# Shaping a minibinder for an SRPBCC protein

The surface in question, on an SRPBCC domain-containing protein from Bacteroidota, consists of a helix bearing aromatic and charged side chains, together with neighbouring strands and loops. An 80-residue minibinder covered it with its second and third helices.

Target sequence: MPSPNLITKPILINAPASLVWLHLTTPDLMKQWMLDTDMTIDIITDWNVGSPIRMKGVMHGIDFENTGTILTYDPDKTLQYSHLSSLSHLPDTPENQCVLTFTLTPVEPQTRLTLTITNFPTDAIFRHLDFYWRTAIEVLKDVVEKDVIGTNTENSINQIVDQ

Starting binder: MLVEEFIEEIEEAIEELKELKEEFPDYSEELAEEIEYFKKVKEFGEKAKNSNQSPKDFFIELVSDARFFFKYIIEKLRER

The two are predicted to dock like this:
Amino acid sequence: MPSPNLITKPILINAPASLVWLHLTTPDLMKQWMLDTDMTIDIITDWNVGSPIRMKGVMHGIDFENTGTILTYDPDKTLQYSHLSSLSHLPDTPENQCVLTFTLTPVEPQTRLTLTITNFPTDAIFRHLDFYWRTAIEVLKDVVEKDVIGTNTENSINQIVDQ
Amino acid sequence: MLVEEFIEEIEEAIEELKELKEEFPDYSEELAEEIEYFKKVKEFGEKAKNSNQSPKDFFIELVSDARFFFKYIIEKLRER
């Protein structure tokens, strides 16, 4: 039962806000945390407020497209965009698009990321977004934090004794 | 891939989550909540297999979410 029209997921990330921002807004980096690593997604946007953001891919043999509009783009501070999945089969109108807001607050040397999602056209969409983002923000934290300390990890990978 | 094959994957994941719940009692409440959500995904799939295209497509999205969580939690808990 989604009595509230709000999802809020705060998380502390051991990284500067600029690095968290990079992982939220660079398509190649977004692909590392937004879906299962065995899948690919194409993120299409110019990040201009008012312009579209689309996320396209194939999920278990089914084409999908998430559509939306960039609402706020304030580097290192606030990213906001709307979102509707083609798999919902709802008309692509503003009434059916939820709004995601990522807010970065420095808590030096950490960053607090708070994800807020509003406007859920159906209970099913609310439950999907609540569940998906519970996982995704933890993966984002792990990916960003590995990037901070990744020189040693990358060196270890490069020293692989294969075969 | 048939809806039935995805339902079977969810059932297998539920059984593995139950094993994790016993293995990691400190996470018992969280894992119980996730098991209940996976059961709801399965129920949605059962209804969707005899439905039109729209419920089937959304079920596949839920399956993808479930697999994402499952891979994450298994790696996080069993590799410690």

Every structure and binding outcome here was computed, not measured. A script chose the mutations, applying each set to the best binder so far, the incumbent. Mutated residues always belong to the binder.

Design 1. E34D+K40E changed the second helix, where E34 formed a salt bridge with target R134 and K40 sat near the like charge of target R127. This binder was predicted to outbind the starting one and became the incumbent. D34 kept its bridge and E40 gained one to R127, plausibly turning repulsion into attraction, though either mutation could have contributed.

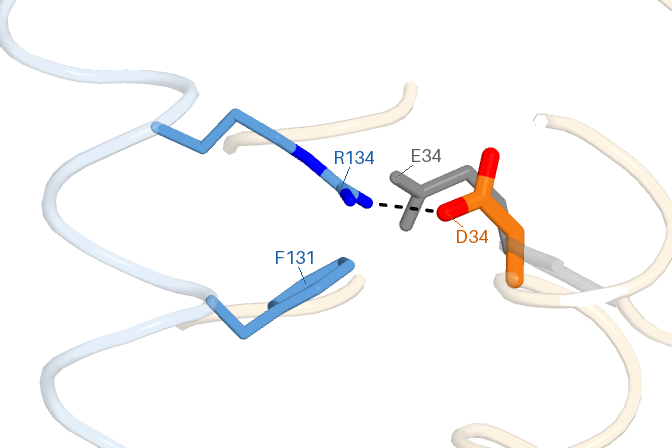
E34D beside target F131 and R134, with the old side chain gray, the new one orange and target residues blue. Throughout, dashed lines are the polar contacts of just the one model drawn; the text counts only contacts that most of the models share.

Design 2. E40Q+R67S+I73K altered the bridge to target R127, a hydrogen bond to target H60 and packing against target T135 and E138, respectively. Predicted affinity decreased, and the incumbent stayed. Q40 and K73 only grazed the target, and S67 had no stable partner. Any of these losses could have been responsible.

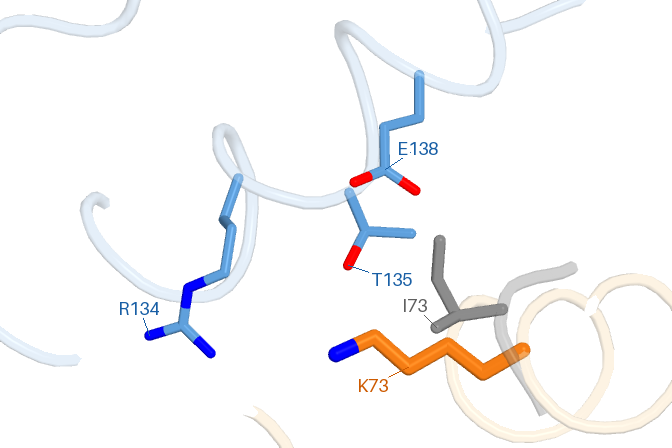
I73K beside target R134, T135 and E138.

Design 3. F6I+K76E replaced a first-helix ring that brushed target H60 and a third-helix lysine paired with target D142. The modelled binder bound far more weakly and was discarded. I6 made no lasting contact, while E76 put one negative charge beside another, the likelier problem.

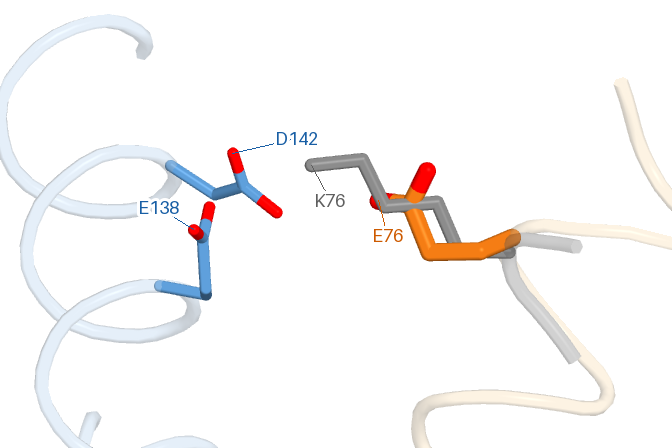
K76E near target E138 and D142.

Design 4. E61M+A66V+F68L reworked the third helix. E61 had lain against target M59, L87 and H128 and hydrogen-bonded to S85, A66 had skimmed target F131, and F68 had nestled among target M34, L35, D36, Y132, T135, A136 and V139. Computed affinity was higher, and all three mutations were kept. M61 retained the packing without the hydrogen bond, V66 still skimmed F131, and L68 reached only D36, Y132 and T135. Methionine may have suited its greasy neighbours better than a carboxylate, which is costly to remove from water.

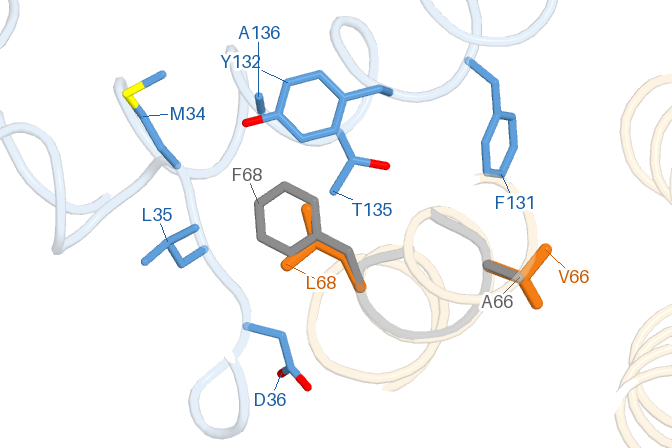
F68L and A66V with target M34, L35, D36, F131, Y132, T135 and A136.

Design 5. R67K+I73M exchanged the arginine hydrogen-bonded to target H60 and the isoleucine resting on target T135 and E138. The change hurt predicted binding and was dropped. K67 touched H60 without the hydrogen bond, and M73 lost steady contact, suggesting that similar chemistry could not make up for different shapes.

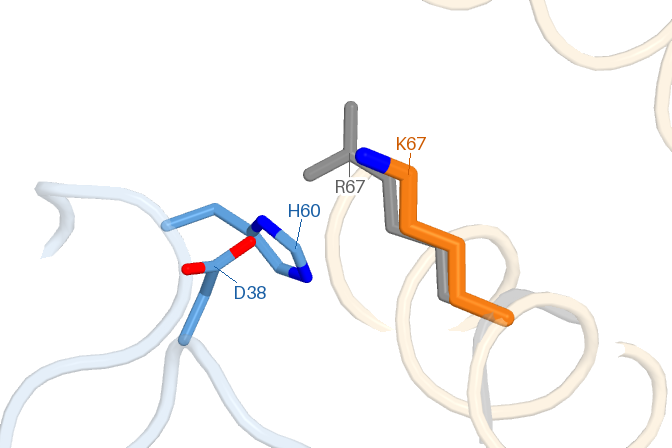
R67K near target D38 and H60.

Design 6. Y37W+S54Q+S64Y enlarged three residues: Y37 lay on target R127 and F131, S54 on target H89, and S64 on target M59. The result was predicted to fall far short of the incumbent. W37 shifted to target D130 and F131, Q54 left H89 and just reached target T122, and Y64 added target H60. Binder I60 and I73 also lost contacts, so the extra bulk may have disturbed how the helices sat.

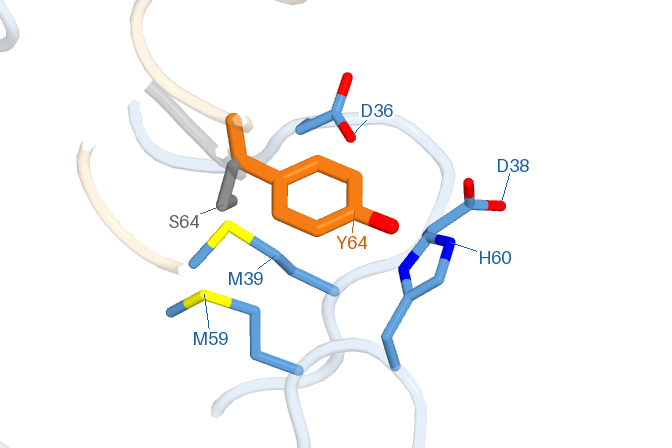
S64Y with target D36, D38, M39, M59 and H60.

Design 7. E30Q+L68F changed a second-helix glutamate with no stable partner and the leucine against target D36, Y132 and T135. Predicted affinity increased, making this the incumbent. Q30 lay against target R134 and hydrogen-bonded to it, while F68 regained target M34, L35, A136 and V139. Both the new bond and the fuller pocket could have helped.

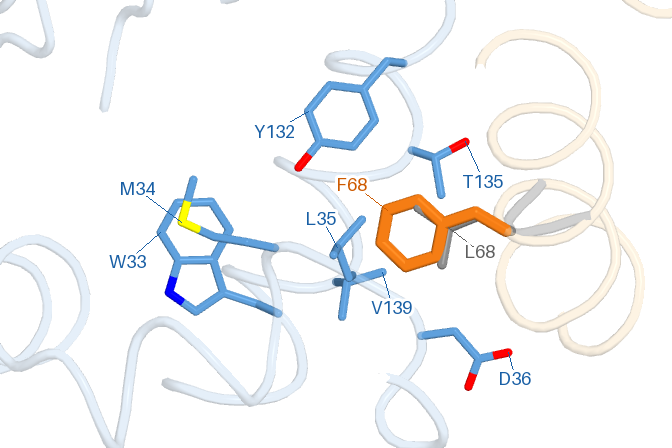
L68F among target W33, M34, L35, D36, Y132, T135 and V139.

Design 8. F68I+F69V substituted branched side chains for the ring in that pocket and its neighbour on target F131. In the model, binding was much weaker, and the incumbent held. V69 still touched F131, but I68 kept only target D36, Y132 and T135. Reduced filling probably mattered, as might the lower helix-forming tendency of beta-branched residues.

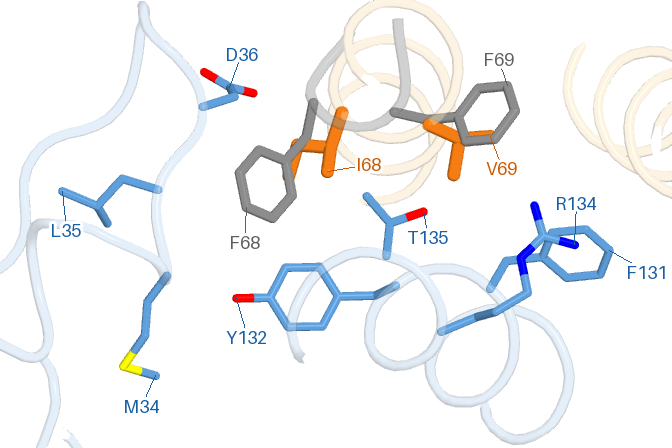
F68I and F69V with target M34, L35, D36, F131, Y132, R134 and T135.

Design 9. D34E+E40K restored the starting residues at the salt bridges to target R134 and R127. Expected affinity was lower than the incumbent's. E34 kept its bridge and added contact with target F131, but K40 again faced a positive charge. The result mirrored design 1 without separating the two positions.

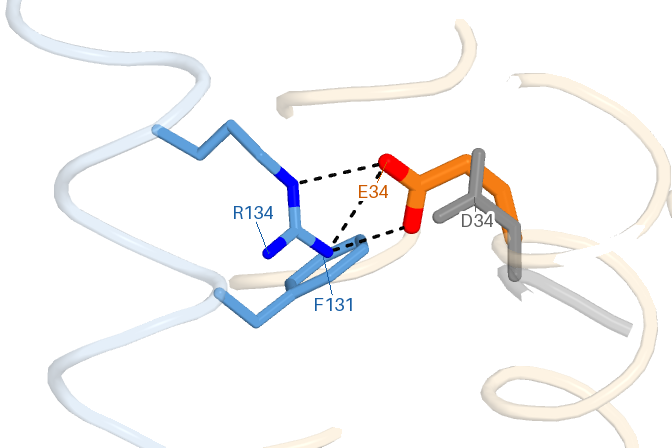
D34E beside target F131 and R134.

Design 10. F44I+I73V trimmed a second-helix residue lacking steady target contact and the isoleucine on target T135 and E138. The change was roughly neutral for predicted binding and was not adopted. I44 remained uninvolved and V73 kept only T135, hinting that the E138 contact was dispensable.

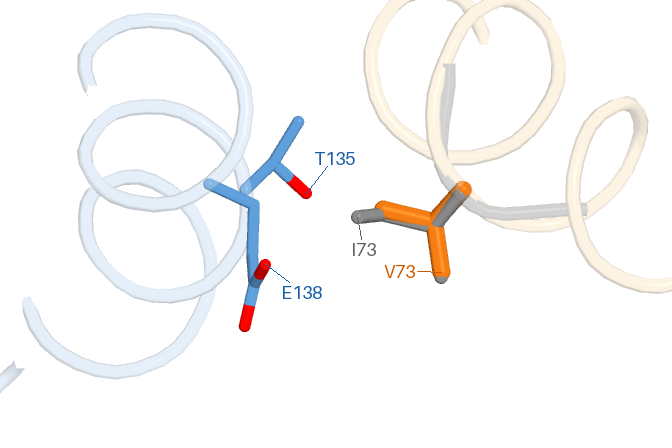
I73V beside target T135 and E138.

Design 11. F38E+F58N+F68S put polar groups in place of three rings: F38 on target F131, F58 on target S88, A124 and I125, and F68 in its pocket. This binder was predicted to underperform the incumbent by a wide margin. All three replacements made only glancing contact, so lost hydrophobic burial was the likely cause.

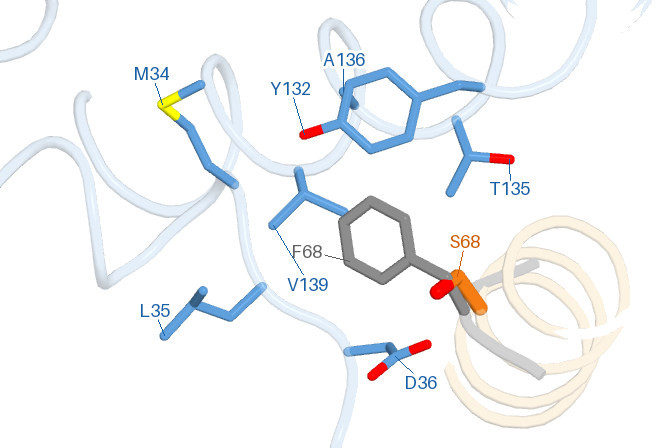
F68S among target M34, L35, D36, Y132, T135, A136 and V139.

Design 12. D65I+K76E replaced an aspartate that hydrogen-bonded to target H128 and touched F131, along with the lysine paired with target D142. Computed affinity dropped sharply, leaving the incumbent in place. I65 touched H128 and F131 without the hydrogen bond, and E76 had no steady partner. Binder K71 also lost its bridge to target D38. Nonpolar contact apparently did not compensate for these polar pairings.

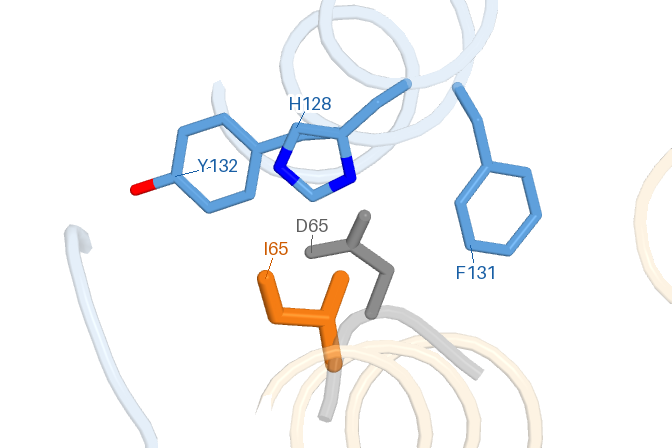
D65I beside target H128, F131 and Y132.

Design 13. F6H+D57E changed the ring brushing target H60 and the aspartate that touched target I62 and hydrogen-bonded to H89. The binder was predicted to bind about as strongly as before, so the incumbent remained. H6 made no lasting contact, while E57 preserved the I62 contact and the hydrogen bond, perhaps explaining the tolerance.

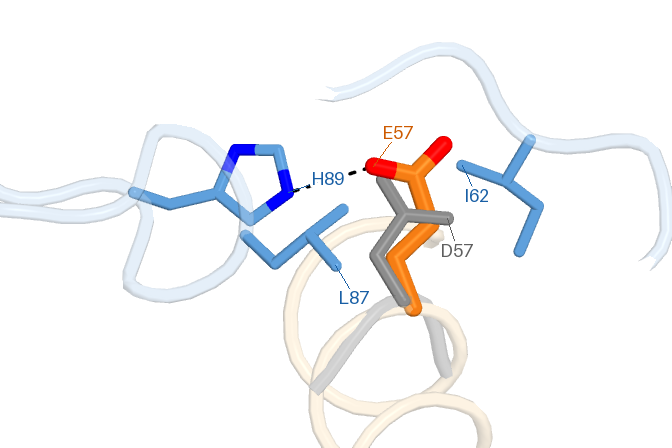
D57E near target I62, L87 and H89.

Design 14. I60L+I73Y swapped one isoleucine lying on target H60 and I62 and another on target T135 and E138. Modelled affinity was similar, and neither mutation was kept. L60 lost I62 but made a backbone hydrogen bond to H60, and Y73 added a hydrogen bond to target R134. Losses elsewhere, including binder R67's bond to H60, may have offset the gains.

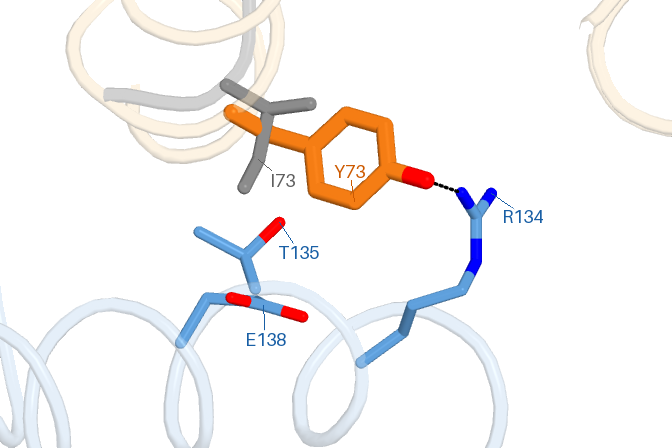
I73Y beside target R134, T135 and E138.

Design 15. D34E+I73V lengthened the acid paired with target R134 and shortened the residue on target T135 and E138. The change hurt predicted binding and was rejected. E34 kept the bridge and touched target F131, V73 scarcely reached T135, and binder Q30 no longer rested on R134, as in design 9. Since design 10 tolerated valine, the longer acid was the likelier cause, though it was never tested alone.

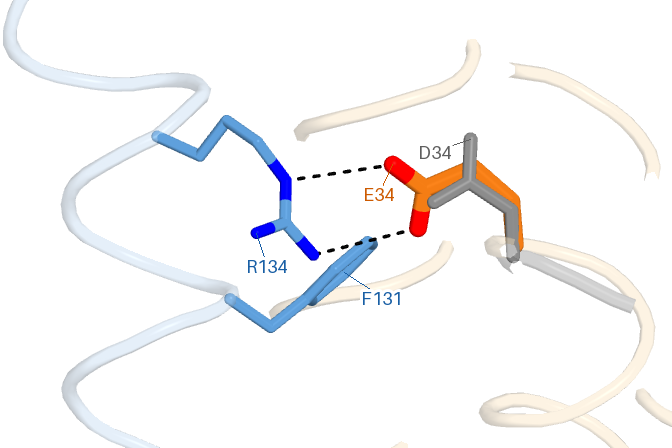
D34E with target F131 and R134.

The best binder overall was design 7, carrying E30Q+E34D+K40E+E61M+A66V relative to the start. It was predicted to bind far better than the original, with a confidently modelled interface.

Final binder: MLVEEFIEEIEEAIEELKELKEEFPDYSEQLAEDIEYFKEVKEFGEKAKNSNQSPKDFFIMLVSDVRFFFKYIIEKLRER

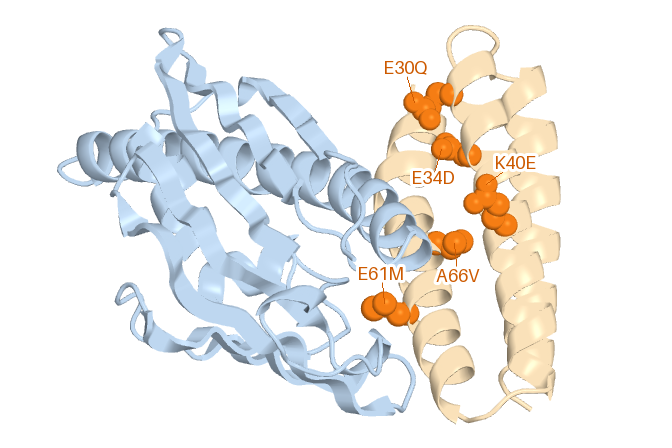
The final complex, with the target pale blue, the binder pale orange and side chains that differ from the start as orange spheres.

For this target, the predictions favored a hydrophobic centre: binder F68 in the pocket between target M34 and V139, F38 and F69 on target F131, F58 by target I125, and M61 against target M59 and L87. Around it they favored matched polar partners: Q30 and a short acid at 34 for target R134, an acid at 40 for target R127, D65 for target H128, R67 for target H60, and K76 for target D142.

Binder positions 57, 60 and 73 tolerated some substitutions. Because mutations always came in groups, each single-position preference is an inference. The predictions argued against facing like charges, shrinking or polarizing several central rings, and adding bulk at binder positions 37, 54 and 64 together.